# Minibinder mutations against a Porticoccaceae alpha/beta hydrolase

The target was an alpha/beta hydrolase from a Porticoccaceae bacterium.

Target sequence: MISIGVPTVPLPLLLVPGSLCTDVLFQAQISAFKSDREVLVGDFSNCDSIETMATKVLTEAPAEFALAGLSMGGIVAFEMFRQAPERIERIALLGTNPRGELPEHVPVRHQQINNIAQGGVESLKTLVSQQLMPKYAFKSEQLLQLEPLVMEMALDVGTDEFINQWRALASRTDSWSTLKDIHCPALILCGVHDAQCNEKLHRNMALEIKHAKLEIIEEAGHLSTLDAPEQVNKALENWLNS

Starting binder: MFDLDDDDYESLKRSLRFAFRYLKKKYKGGIPSSPLASLFGDNFDFDDDDDIDPEALEAYYKMPVI

Modelled complex:
Amino acid sequence: MISIGVPTVPLPLLLVPGSLCTDVLFQAQISAFKSDREVLVGDFSNCDSIETMATKVLTEAPAEFALAGLSMGGIVAFEMFRQAPERIERIALLGTNPRGELPEHVPVRHQQINNIAQGGVESLKTLVSQQLMPKYAFKSEQLLQLEPLVMEMALDVGTDEFINQWRALASRTDSWSTLKDIHCPALILCGVHDAQCNEKLHRNMALEIKHAKLEIIEEAGHLSTLDAPEQVNKALENWLNS
Amino acid sequence: MFDLDDDDYESLKRSLRFAFRYLKKKYKGGIPSSPLASLFGDNFDFDDDDDIDPEALEAYYKMPVI
């Protein structure tokens, strides 16, 4: 009799959220995939650089995993790939930007940090309402659903971690050359209405990655996992099975 | 000034027009101090057909959230 091999355990899915986000960003992904595999959300608390964020997430991660990062989480994912490429069996990059911080943005980041350090939670609420939401929302009916979630996440993250994350973003280095080293199955995903990390950027990223699958989501802005959870889930499912 | 091609520049303008409508709807009576406040004036008269102030577009572009 020929023995049937031991069933393989499905690859864990590690989700790395964007700045000022919590696992709420990935609620639909957690719900869709947790019955099939271990689903983890990266913790980069108490880290004020992309490098230390990546190290902390890797330290707490399984030996090998599928990695998906959104926005700042994609930036962390590039650094995780540089630190431990052998552990990352497939990578998904959602609404992100591998370029380093633009010099003209750095003074604005420091001003945002100073405003939050001085004004606390009320200044953080103001930043969400006046700086984040104008960049995230792309249609009127979305406003009622999106803003409460974004505000909830930002307040849960809090002012100390905001400062850490803004410092990490302000000092981030360019990751563009890392794209050519990605040989594993890759998903490059962008909402068509993303004002921060646009469609052209993601098309160019996909060109640098030999076997990337590019997905442009028609009814999504920057926070695509909240804007179009079913389309993002379909893209992730295809990527996990490719 | 920005170094954007025509398609990226038009996309940025479209995003700013939506941002302006969002803020106008949210802040009846005026936006508190913000980089975009100069677009609203006293009564939020900004029209979708109005030319975008280059200074407001630059402020929007320089307002990082990632």

All structures and binding effects reported here came from computational prediction, not laboratory measurement.

## K to L at position 25

Binder K25, in helix 1, only grazed target S140. Following its mutation to L, the binder was predicted to bind more tightly than the starting design. L25 packed against target S140 and L143, probably because leucine suited that partly nonpolar surface better than a charged residue. This design became the baseline, the best so far, on which the next was built.

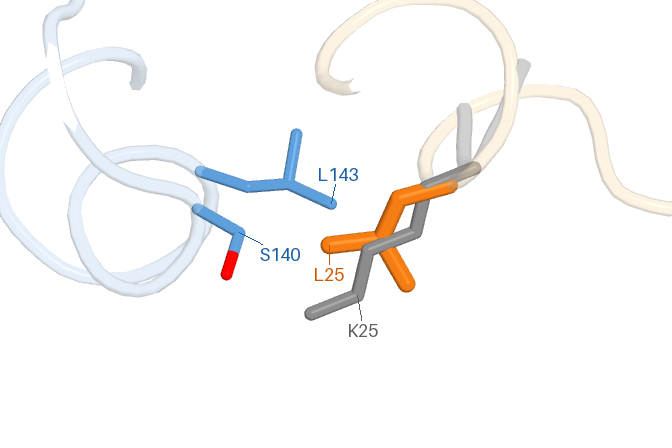
K to L at position 25 near target S140 and L143, with the old side chain gray, the new one orange and target residues blue. Each close-up shows one of several predicted models, with close polar atoms joined by dashes; the description keeps to bonds found in a majority of the models.

## S to E at position 15

Binder S15, in helix 1, lightly touched target A195 and Q196. With E there, the modelled interface was worse than the baseline's. E15 packed on A195 without a polar partner, which may have left its charge uncompensated, and binder V65 lost contact with target Y136. The baseline stood.

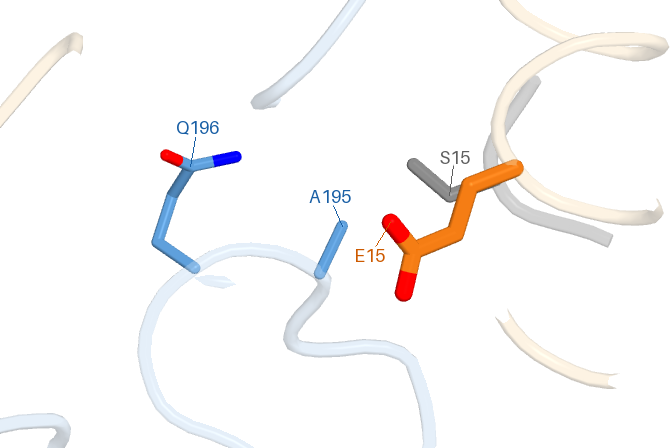
S to E at position 15, with target A195 and Q196.

## Y to G at position 22

Binder Y22, in helix 1, packed against target M133, P134, A137 and L143 and hydrogen-bonded to E147. For the glycine variant, the predicted result was a large loss of binding. No reliable pose emerged, and the mutation was discarded. Glycine probably removed a central anchor and may also have destabilized the helix.

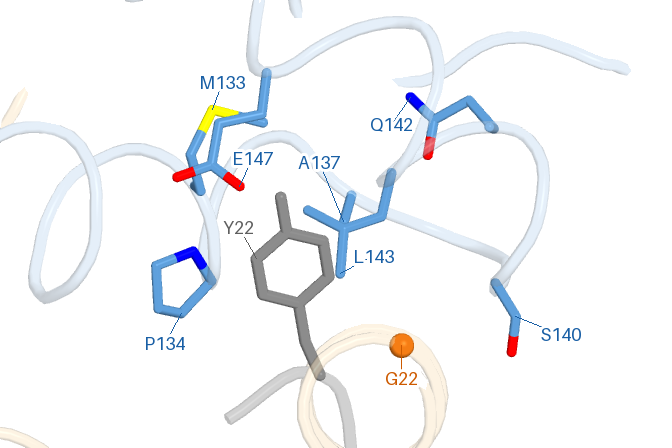
Y to G at position 22, with target residues including M133, P134, L143 and E147.

## F to D at position 18 and M to I at position 63

Binder F18, in helix 1, rested on target F138. Binder M63, in the C-terminal loop, packed on target Q131 and made a backbone hydrogen bond to K135. Following both mutations, tighter binding was predicted, and this design became the baseline.

D18 contacted target A137 and F138, while I63 kept the hydrogen bond and packed on K135. Binder Y22 gained contacts with target S140 and L144, and L25 exchanged target L143 for E141. Helix 1 may have settled differently, but neither mutation could be credited alone.

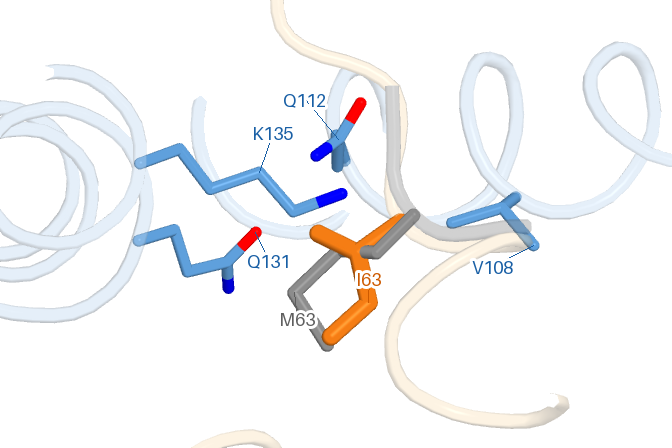
M to I at position 63, with target V108, Q112, Q131 and K135.

## P to I at position 35 and K to L at position 62

Binder P35, in helix 2, brushed target Q131, and K62, in helix 3, packed on target E104. With I35 and L62, the modelled interface was far better, and both were carried forward.

I35 packed on target Q130, and L62 stayed against E104. Binder L39 gained contact with target P134, and Y61 hydrogen-bonded to target E104. Replacing proline may have improved the seating of helix 2, although the two contributions were not separated.

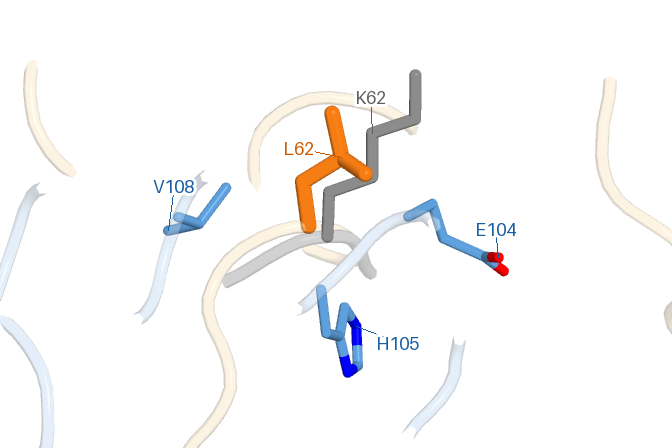
K to L at position 62, with target E104, H105 and V108.

## S to E at position 15 and A to S at position 59

Binder S15 grazed target K135, A195 and Q196, while A59, in helix 3, had no lasting target contact. The double variant showed a predicted loss relative to the baseline and was dropped. S59 added no contact, and E15 again only packed on A195, suggesting another unpaired charge. Binder D8 lost its hydrogen bond to target N198.

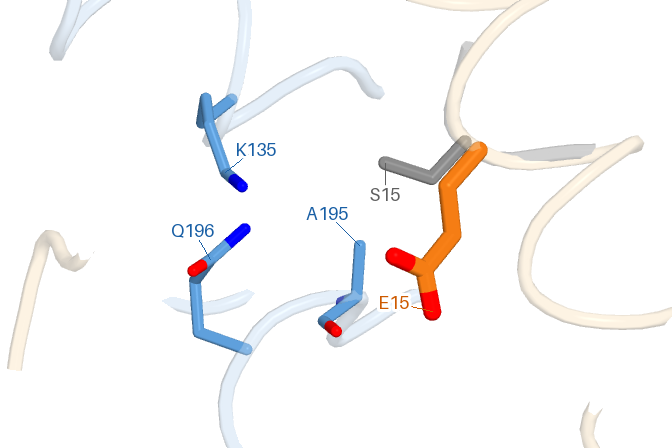
S to E at position 15, with target K135, A195 and Q196.

## S to E at position 15 and Y to F at position 60

Binder S15 sat at the edge of the interface, while Y60, in helix 3, packed on target K135 and made a backbone hydrogen bond to it. Following both mutations, the binder was expected to bind about as tightly as the baseline, which was retained.

F60 preserved both contacts. This time E15 formed a salt bridge with target K135 and a hydrogen bond to Q196. These may have offset the cost of its charge and contacts lost by binder D8, D18 and L23.

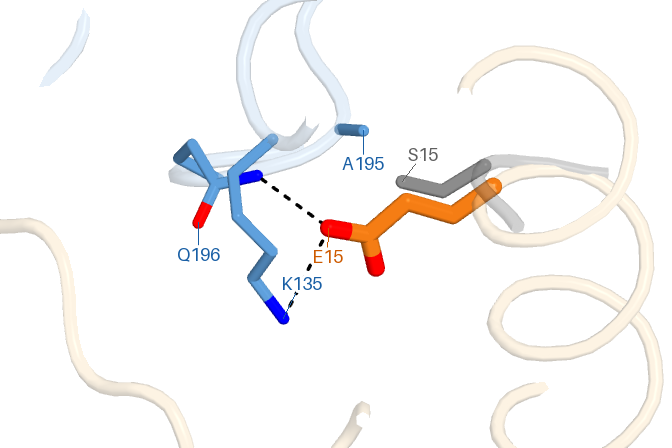
S to E at position 15, beside target K135, A195 and Q196.

## S to T at position 38 and Y to F at position 60

Binder S38, in helix 2, skimmed target Q130 and Q131, and Y60 lay against target K135. With T38 and F60, the modelled interface roughly matched the baseline's, so neither was kept. T38 packed on Q131 and F60 held K135, but binder L23 and I63 lost packing, possibly cancelling any benefit.

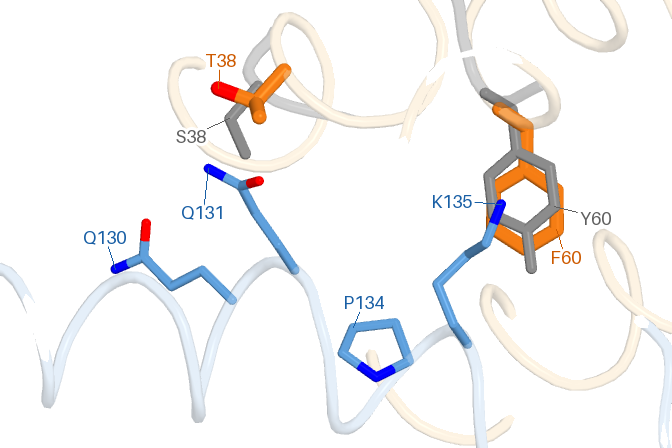
S to T at position 38 and Y to F at position 60, with target Q130, Q131, P134 and K135.

## L to K at position 62 and I to M at position 63

Binder L62 packed on target E104, and I63 on target Q131 and K135. Restoring both starting residues gave a predicted loss of binding, so L62 and I63 stayed.

K62 touched E104 without forming a salt bridge. M63 kept the backbone hydrogen bond but packed on target V108 in place of K135, and binder P64 stopped packing on target Q112. The branched pair probably seated this segment better than the longer, flexible pair.

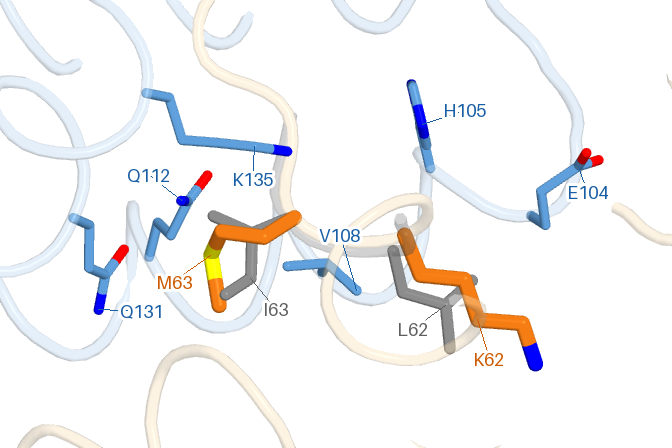
L to K at position 62 and I to M at position 63, with target residues including E104, V108, Q131 and K135.

## D to E at position 7

Binder D7, in helix 1, had marginal contact with target K200. Following mutation to E, predicted binding was essentially unchanged, as was the baseline. E7 packed on K200 without a salt bridge, so the extra length apparently added little.

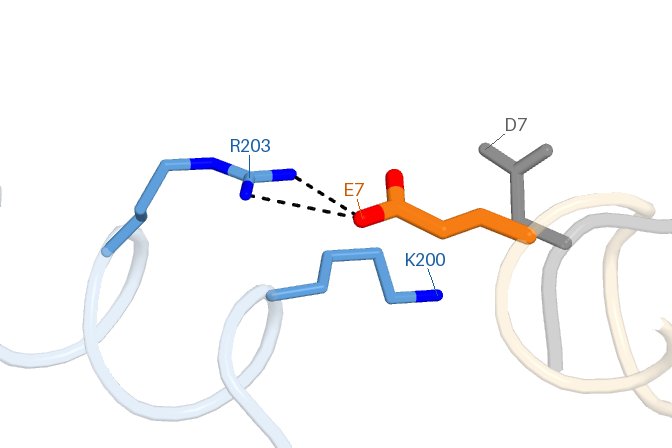
D to E at position 7, with target K200 and R203.

## Y to F at position 60

Binder Y60 engaged target K135 through packing and a backbone hydrogen bond. With F as the only mutation, the modelled interface was about equal to the baseline's, and Y60 was kept. Both contacts survived, suggesting that the hydroxyl was dispensable.

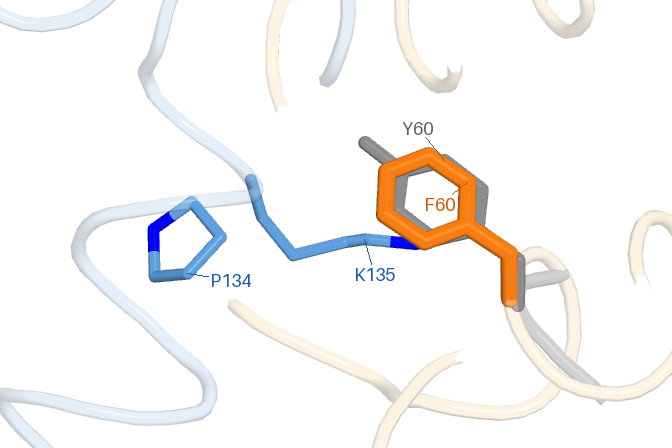
Y to F at position 60, with target P134 and K135.

## F to H at position 2 and L to K at position 39

Binder F2, in the N-terminal loop, grazed target E104, while L39, in helix 2, packed on target Q131 and P134. The predicted result for this pair was weaker binding, and the baseline stood. Neither new residue held a stable contact. Losing the nonpolar packing of L39 was the likelier cause, though it was not tested alone.

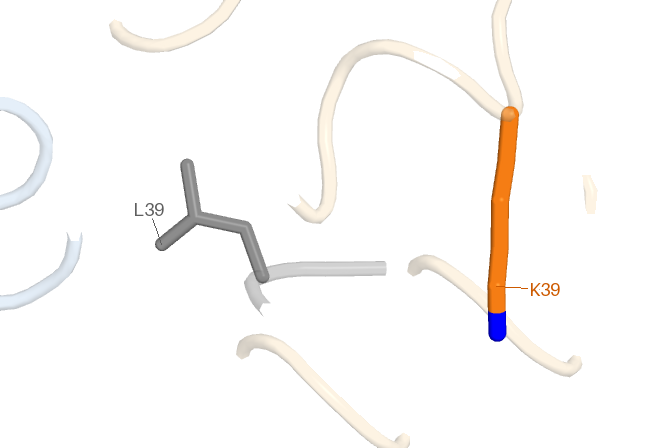
L to K at position 39, with the old binder laid onto the new pose and no target residue near enough to draw.

## K to A at position 26 and Y to D at position 60

Binder K26, in helix 1, packed on target L144 and formed a salt bridge with E147, while Y60 rested on target K135. Following both mutations, binding was predicted to be far weaker. The design had no dependable pose and was dropped. Losing the salt bridge, the aromatic ring or both could have been responsible.

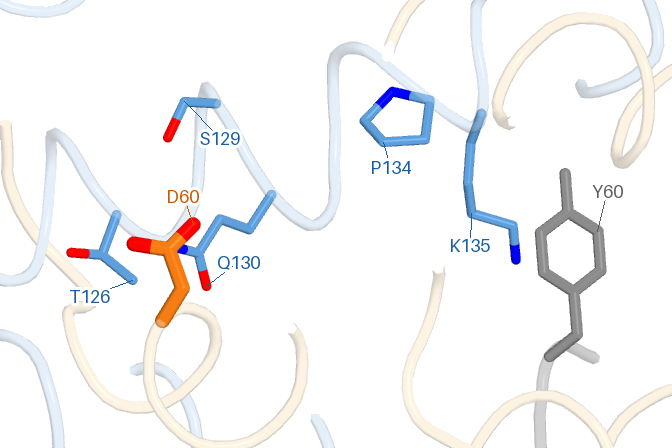
Y to D at position 60, laid onto the earlier design's pose, with target residues including Q130, P134 and K135.

## R to A at position 21

Binder R21, in helix 1, scarcely reached target S140. With A there, the modelled interface was comparable to the baseline's, which stayed in place. A21 made similarly faint contact, so the arginine had probably contributed little.

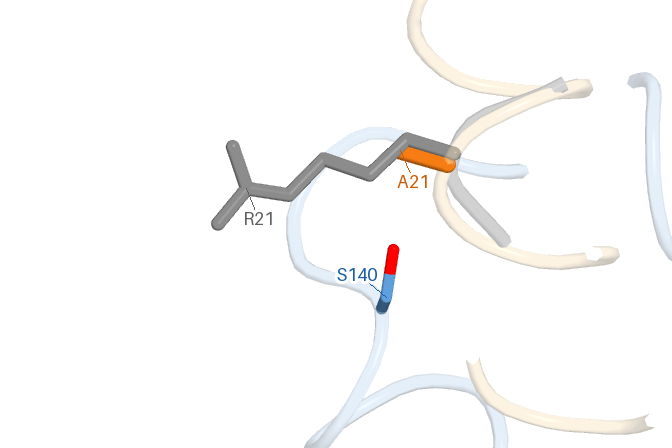
R to A at position 21, with target S140.

## F to N at position 2 and Y to R at position 61

Binder F2 brushed target E104. Binder Y61, in helix 3, packed on and hydrogen-bonded to E104 and made a backbone hydrogen bond to target H105. Predicted binding for the double variant was on a par with the baseline, and it was not adopted.

N2 packed on target L102. R61 kept the backbone bond and formed a salt bridge with E104, which may merely have substituted for the tyrosine's hydrogen bond. Binder D8 lost its bond to target N198.

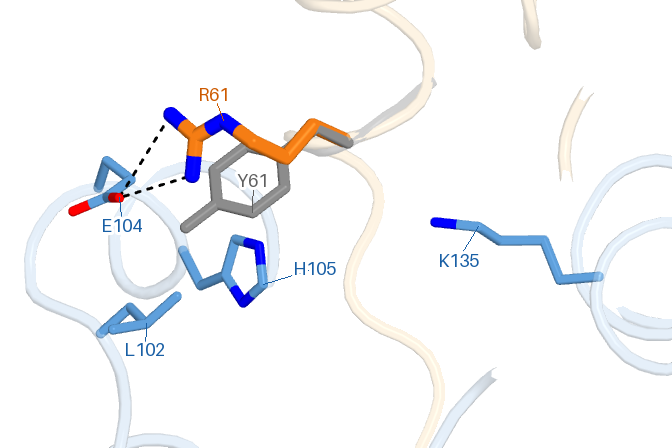
Y to R at position 61, with target L102, E104, H105 and K135.

## Final design and target preferences

The best design carried D18, L25, I35, L62 and I63. It had a confidently modelled interface and was predicted to bind far better than the starting design.

Final binder: MFDLDDDDYESLKRSLRDAFRYLKLKYKGGIPSSILASLFGDNFDFDDDDDIDPEALEAYYLIPVI

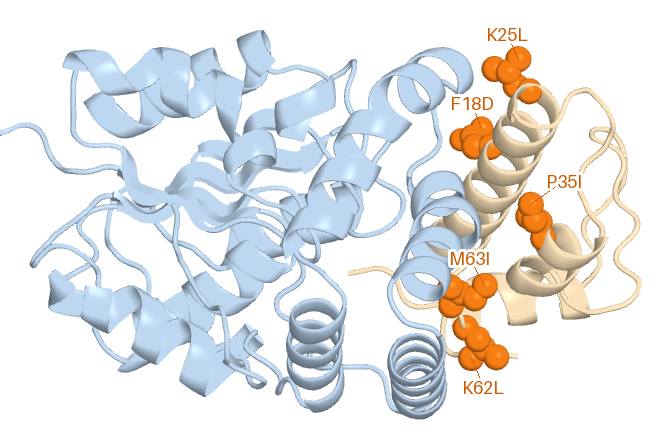
The final complex, with the target pale blue, the binder pale orange and side chains differing from the start as orange spheres.

The predictions favored an interface centered on target Q130 to E147. Binder helix 1 supplied tyrosine at 22 against target M133, P134 and L143, leucine at 25 near S140, and lysine at 26 opposite E147. Branched nonpolar residues at binder positions 35, 39, 62 and 63 were favored, on evidence from paired mutations. Either tyrosine or phenylalanine served at 60, against target K135. Binder P64, V65 and I66 packed extensively, and D5 and D8 paired with target K200, but none of these was varied.

The predictions argued against glycine at binder position 22, glutamate at 15 without a polar partner, and the combinations of H2 with K39 and A26 with D60. Added contacts at peripheral positions such as 7 and 38 brought no predicted gain in binding.